How can a small helical protein cover exposed aromatic and aliphatic side chains while also satisfying the charged, largely acidic groups around them? That is the problem posed by this site on a glyoxalase/bleomycin resistance protein/dioxygenase from the Terrabacteria group.

Target sequence: MTDSPAPGLHLQPMVHVQQMEPAVAFYEALGATVLHGSRDGDFVMLRIGDSQLGLLAHPPNPEQNEGTVELNFDTADDLAAVQTRLAAAGVTIVAPANDTGFGQQLQVATPDGLLVKINRLEPDRYR

Starting minibinder, 65 residues: GKVIEFESAEEFLRLSDEEKVEVLKSKEGRKRVREELKKLEDAELQIFFIVLEKNKEAFELFRQR

A model of the two together, with the target as the first chain:
Amino acid sequence: MTDSPAPGLHLQPMVHVQQMEPAVAFYEALGATVLHGSRDGDFVMLRIGDSQLGLLAHPPNPEQNEGTVELNFDTADDLAAVQTRLAAAGVTIVAPANDTGFGQQLQVATPDGLLVKINRLEPDRYR
Amino acid sequence: GKVIEFESAEEFLRLSDEEKVEVLKSKEGRKRVREELKKLEDAELQIFFIVLEKNKEAFELFRQR
Repeated sequence: MTDSPAPGLHLQPMVHVQQMEPAVAFYEALGATVLHGSRDGDFVMLRIGDSQLGLLAHPPNPEQNEGTVELNFDTADDLAAVQTRLAAAGVTIVAPANDTGFGQQLQVATPDGLLVKINRLEPDRYR
Repeated sequence: GKVIEFESAEEFLRLSDEEKVEVLKSKEGRKRVREELKKLEDAELQIFFIVLEKNKEAFELFRQR
């Protein structure tokens, strides 16, 4: 039985891999399970404990300042409210909460300048 | 026949299931889609593949090089 996502931010890193199948096997050895996607496809979402980990068989996008590992979060929360709370706490807002066409996204930075994306994705916008 | 046009990965996703298949039947179409994917960030790629995999015929064609 699956309920709506709990409130708050949920860790959902993305890892860019060269070959999907060996990568999935590696994370399964760590205890992950496949939530969806094809094991030899371009995108796989894994569950590890209470968190999700996405795998992409595509290179990171340097124009988006992406590295091999992206520290993303997923949320059902209102991103404007999240932004207000984080700004009040002194978190650097890199890009304010905005509709990206694929859903909503808020971008913040760690004190070391690492980009962190907080997503409220809406795949049902497409067929 | 007619060439199916799109100017972005998002426009490609808005094509009908049949149009997606028609684009992906050719090496040129697959190459064009892959070029547009290079412009996306990881959350957008996540959505792209969630949607593409719902169209099994298109997905299997996309995997060809």

Every structure and outcome here is a computed prediction, untested in the laboratory. Each variant mutates the incumbent, the best binder design so far, and its mutations carry forward only if it takes the incumbent's place.

Q: What does I47M do in helix 4?

A: It is predicted to be deleterious. The binder's Ile47 rests against the target's Phe102, Leu121 and Pro123, whereas the methionine variant cannot be placed reliably. This hydrophobic patch may prefer a branched, less flexible side chain.

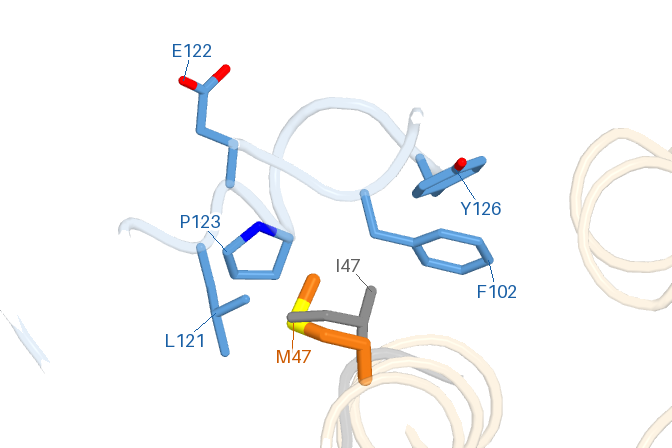
I47M overlaid on the incumbent's pose, with the old side chain gray, the new one orange, and target residues including Phe102, Leu121 and Pro123 blue. Here and below, any dashes link polar atoms that lie close in one sampled model; the text follows the consensus of the predictions, so the two can differ.

Q: How does E44D/I47E/E53D fare on the same helix?

A: It scores far below the incumbent, and the model finds no dependable arrangement. Placing a carboxylate against the target's Phe102 and Leu121 is a plausible cause, though the two shortened acids may contribute.

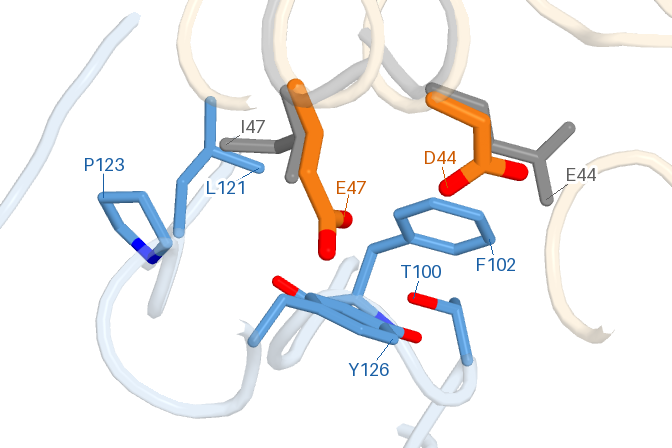
I47E and E44D overlaid on the incumbent's pose, near target Phe102 and Leu121.

Q: What about D42S, at the start of helix 4?

A: It comes out far ahead in the prediction and becomes the incumbent. The binder's Asp42 forms a salt bridge with target Lys117 but sits close to target Glu66 and Glu70. Serine gives up the bridge, keeps the backbone hydrogen bond to Glu66 and hydrogen-bonds to Glu70. A small, neutral hydroxyl probably relieves repulsion while still fitting the space.

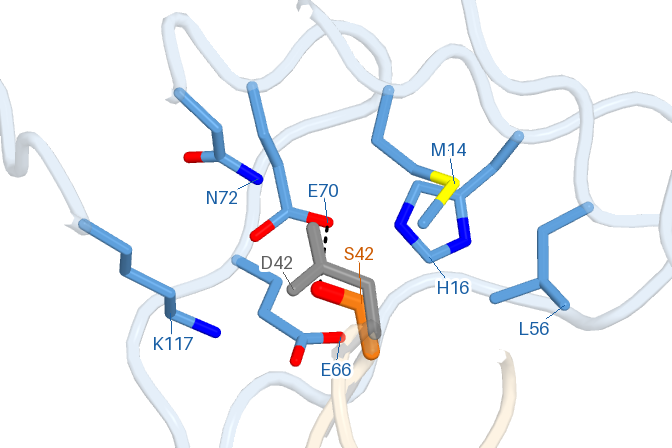
D42S beside target Glu66, Glu70 and Lys117.

Q: What follows from E10K/S42E/R63Q?

A: The variant is far less likely to bind, by the model. Glutamate returns negative charge to the target's Glu66 and Glu70, probably reviving the repulsion. The binder also loses Glu10's hydrogen bond to target Tyr126 and Arg63's salt bridge to target Asp40, so the cost may be shared.

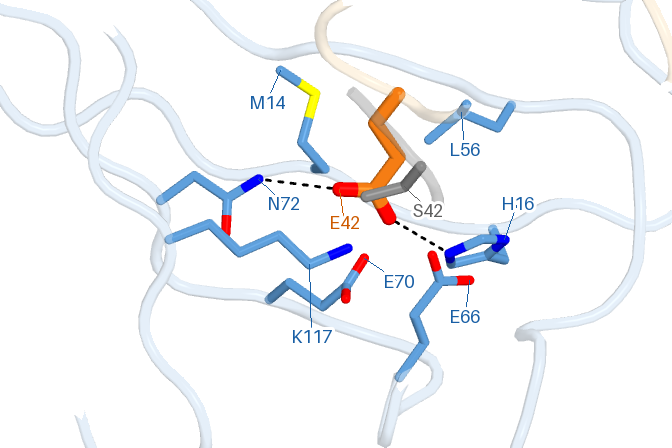
S42E near target Glu66, Glu70 and Lys117.

Q: How does E41S/E44H/F49Y, in and just before helix 4, compare?

A: It scores above the incumbent and replaces it. The binder's Ser41 removes another acid near target Glu66, at the price of a salt bridge to target Lys117. His44 adds a hydrogen bond to the backbone of target Thr100, and Tyr49 retains the ring's packing while hydrogen-bonding to target Asp42 and His58. Any of the three could be responsible.

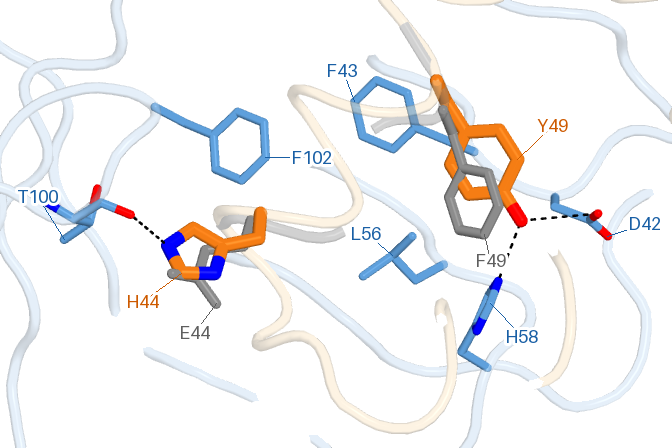
F49Y and E44H with target Asp42, His58, Thr100 and Phe102.

Q: What does A43F/I47V/E53S do along helix 4?

A: It is predicted to be neutral. Phenylalanine reaches target Gln105, Asn119 and Leu121, which alanine only grazes. Valine, however, loses touch with target Tyr126, and serine drops a hydrogen bond to target His36. The gains and losses may cancel.

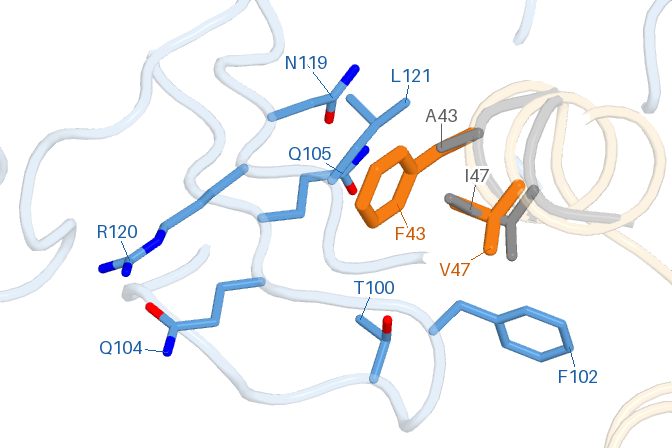
A43F and I47V against target Phe102, Gln105, Asn119 and Leu121.

Q: And K54E/F59Y, in helices 4 and 5?

A: The pair is predicted to be beneficial and is carried forward. Reversing the charge at binder position 54 trades a salt bridge with target Asp124 for a bridge and packing with target Arg127. Either ring at position 59 only brushes the target, so the new pairing is the likelier explanation, although it is not isolated.

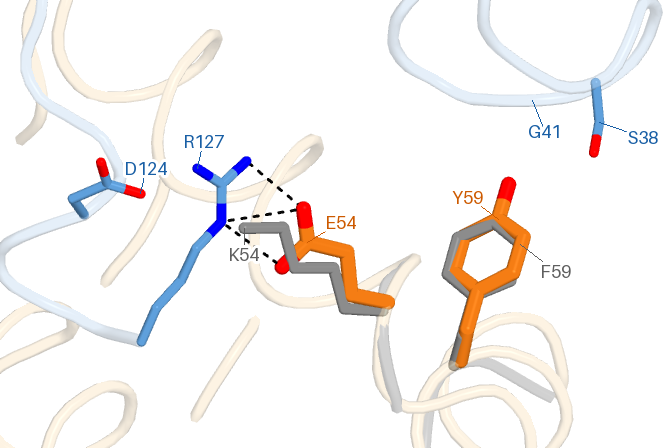
K54E and F59Y with target Ser38, Gly41, Asp124 and Arg127.

Q: What happens with R14N/A43F?

A: It comes out behind in the prediction. In helix 1, asparagine lies against target Tyr126 as arginine does, and the new phenylalanine adds packing around target Gln105. Elsewhere, the binder's His44 loses its bond to target Thr100 and Arg65 its bridge to target Asp42, which may outweigh that packing.

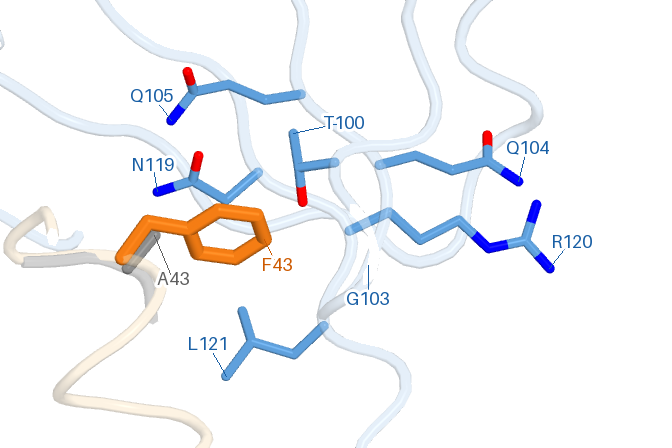
A43F beside target Gln105, Asn119 and Leu121.

Q: How does A43F/I47V fare?

A: It scores level with the incumbent, which stays. The ring now lies against target Gln12, Asn72 and Asp74, while valine still meets target Phe102 and Leu121. Hydrogen bonds to target Glu70, Thr100 and Tyr126 disappear, perhaps offsetting the added surface.

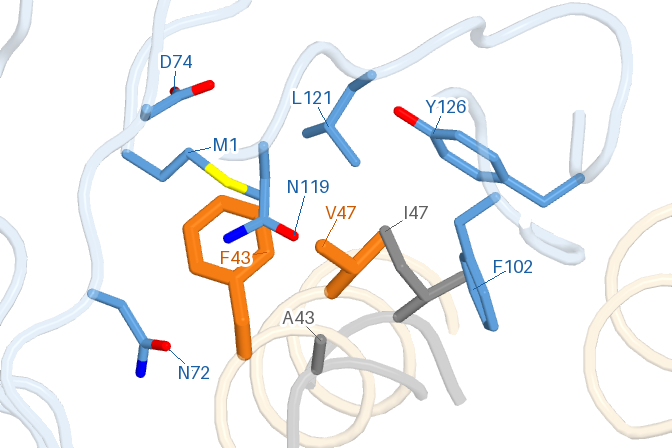
I47V and A43F near target Asn72, Asp74, Phe102 and Leu121.

Q: What about S41G/A43F?

A: The combination is predicted to be neutral. Glycine loosens the binder loop's contact with target Gln64, and phenylalanine again reaches target Asn72 and Asp74, with the same hydrogen bonds lost. Filling more space brings no evident net gain.

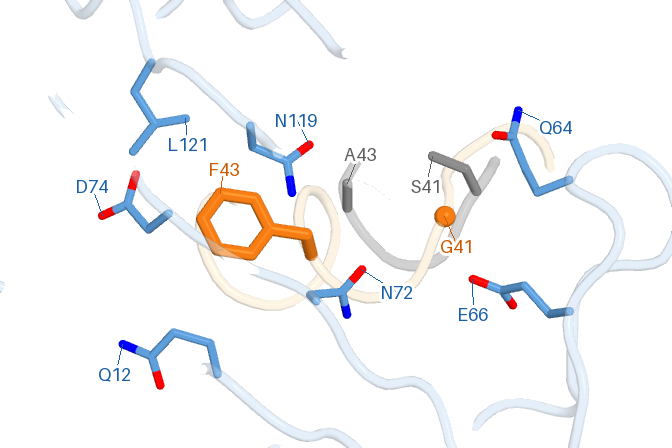
A43F and S41G with target Gln64, Asn72 and Asp74.

Q: What does L40Q/S41H/S42H do where the loop enters helix 4?

A: It scores far below the incumbent. The binder's His41 gains hydrogen bonds to target Gln105 and Lys117, but Gln40 loses the backbone bond to target Asn61, and His42 loses serine's bonds to target Glu66 and Glu70. The rings may be too bulky to let this turn sit as before.

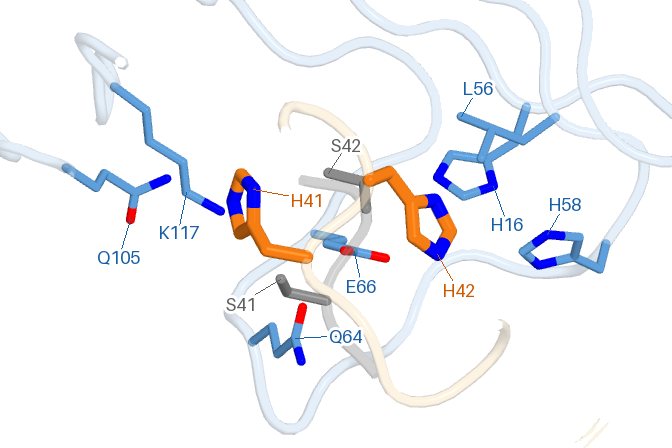
S42H and S41H among target Glu66, Gln105 and Lys117.

Q: How does L13F/A43T/L45Y compare?

A: It is predicted to be strongly deleterious. The binder's Leu13 spans target Phe102 and Tyr126, whereas phenylalanine meets only Tyr126. Tyrosine at position 45 exchanges leucine's contact with target His58 for a hydrogen bond to target Asp42, and threonine bonds to target Asn119. The new polar contacts apparently cannot make up for disturbed packing.

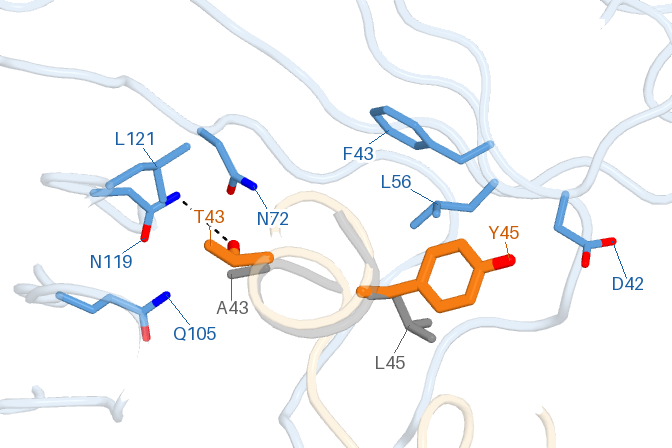
L45Y and A43T near target Asp42, Leu56 and Asn119.

Q: What follows from R14N/Q46K/E54Q?

A: The variant is less likely to bind, by the model. Lysine at binder position 46 gains a salt bridge to target Asp74 but leaves target Met14. Glutamine at 54 reduces the bridge with target Arg127 to a hydrogen bond, while asparagine stays on target Tyr126. Either loss could matter.

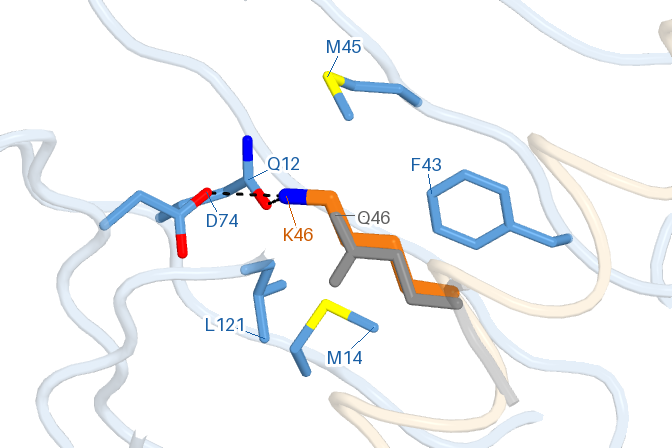
Q46K with target Gln12, Met14 and Asp74.

Q: What happens with S41T/A43L/E53S?

A: It scores below the incumbent. Threonine adds hydrogen bonds to target Glu66 and Lys117, and leucine reaches target Gln12 and Asn72. Serine bonds to target His36 without glutamate's packing, and bonds to target Glu70, Thr100 and Tyr126 vanish. These mixed changes single out no cause.

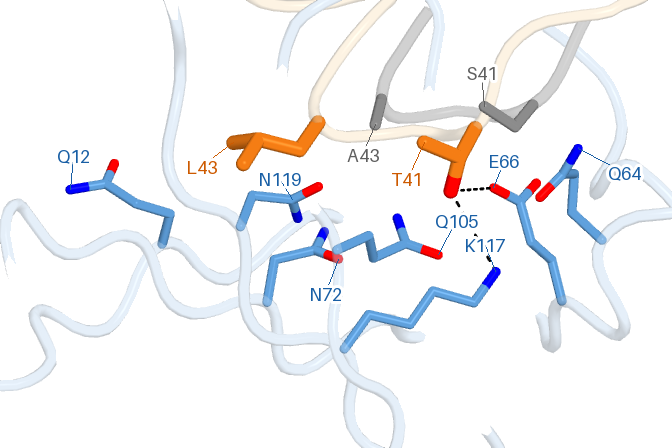
S41T and A43L beside target Glu66, Asn72 and Lys117.

Q: What about R34K/R65N, in helix 3 and at the binder's C-terminus?

A: It comes out even in the prediction. Both arginines form salt bridges with target Asp42, and neither replacement keeps a lasting contact. The bridges seem dispensable, perhaps because water competes well for these charges.

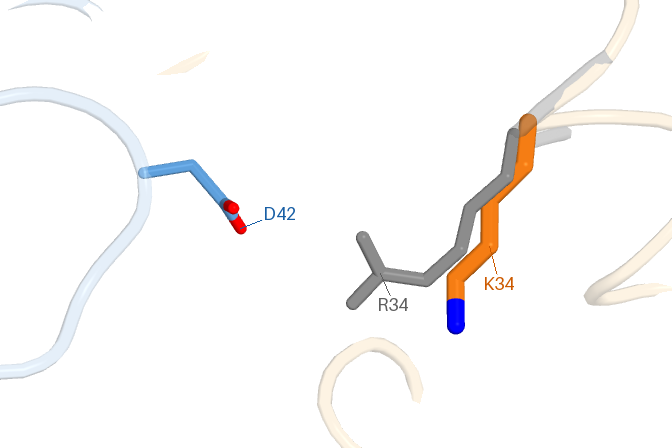
R34K near target Asp42.

Q: What does R14N do alone?

A: It is predicted to be neutral. Asparagine preserves arginine's contact with target Tyr126. The earlier declines involving R14N therefore probably arise from its companion mutations or from the combinations.

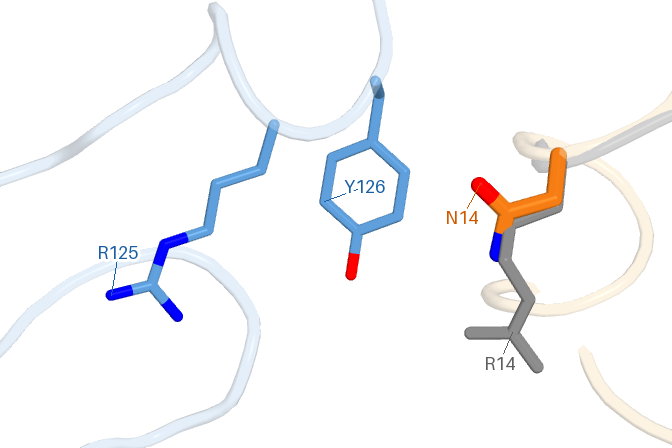
R14N beside target Arg125 and Tyr126.

Q: How does E10R/I47T/Y49D fare?

A: It comes out far behind in the prediction. Arginine lacks glutamate's hydrogen bond to target Tyr126, threonine loses target Leu121, and aspartate gives up tyrosine's contacts with target Leu56 and His58 while reaching target His36. Shrinking two packing side chains into small polar ones plausibly leaves hydrophobic surface uncovered.

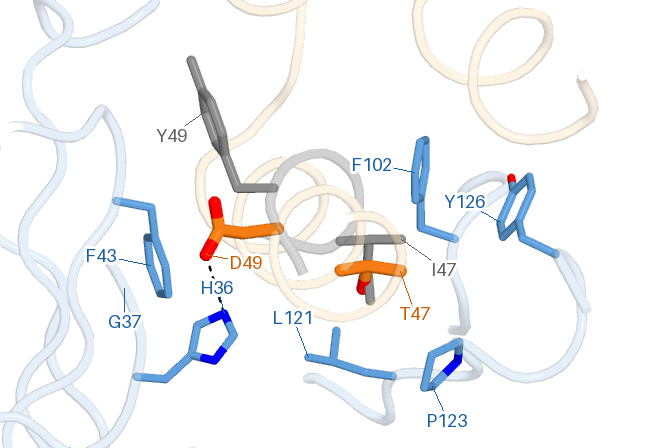
Y49D and I47T with target His36, Phe43, Phe102 and Leu121.

Q: And S42Y/Q46T/Y49N, along one face of helix 4?

A: It is far less likely to bind, by the model. Tyrosine packs around target Met14 but forfeits serine's bonds to target Glu66 and Glu70. Threonine no longer reaches Met14, and asparagine retains only target Phe43 from the old ring's partners. Both polar anchoring and packing appear to suffer.

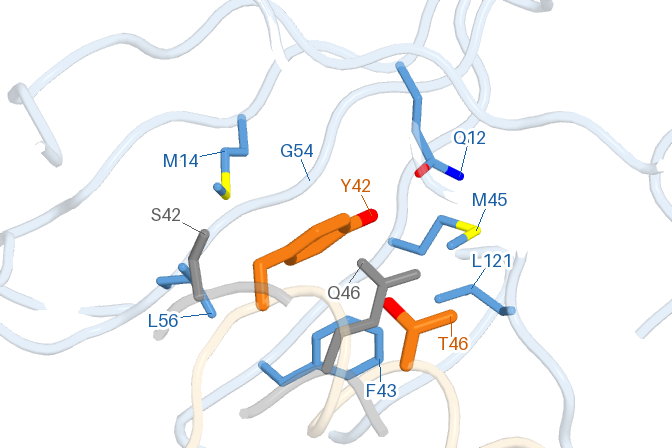
S42Y and Q46T among target Met14, Phe43 and Leu121.

Q: What does Q46N do?

A: It scores below the incumbent. Asparagine, one methylene shorter, still touches target Met14, Phe43 and Leu121, so its own partners do not explain the drop. The binder's Tyr49 loses target Leu56 and Glu53 loses its bond to target His36, suggesting that the helix shifts.

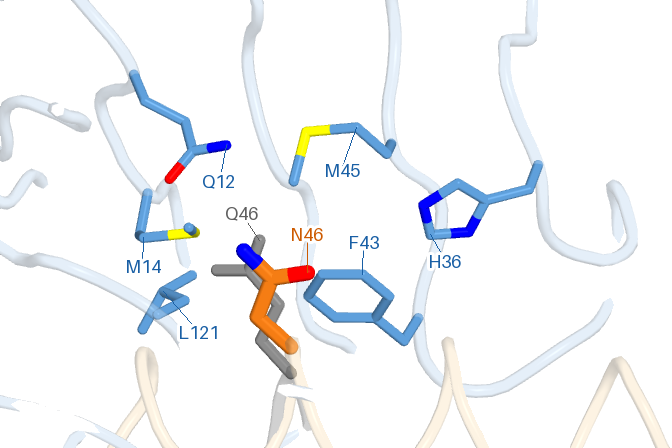
Q46N against target Met14, Phe43 and Leu121.

The best design overall carries E41S/D42S/E44H/F49Y/K54E/F59Y. It scores far above the start, and its interface is modelled with confidence.

Final sequence: GKVIEFESAEEFLRLSDEEKVEVLKSKEGRKRVREELKKLSSAHLQIFYIVLEENKEAYELFRQR

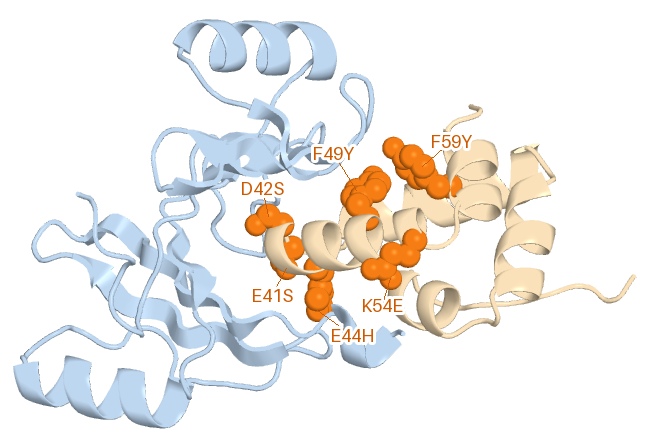
The final complex, with the target pale blue, the binder pale orange and side chains that differ from the start as orange spheres.

The predictions favor an interface carried by helix 4 and the loop before it. The clearest preference is for a small, neutral hydrogen-bonding residue, serine, at binder position 42 beside target Glu66 and Glu70. Single mutations also favor glutamine's reach at 46 and a branched hydrophobic side chain at 47, against target Phe102 and Leu121.

Evidence from combined mutations supports leucines at binder positions 13 and 45, serine at 41, histidine at 44, tyrosine at 49 against target His58, and glutamate at 54 facing target Arg127. The arginines at 14, 34 and 65 appear replaceable, and extra bulk at 43 shows no net benefit. By the model, a binder should avoid acids or large rings at 42, charged or polar side chains at 47, and small polar replacements for the ring at 49.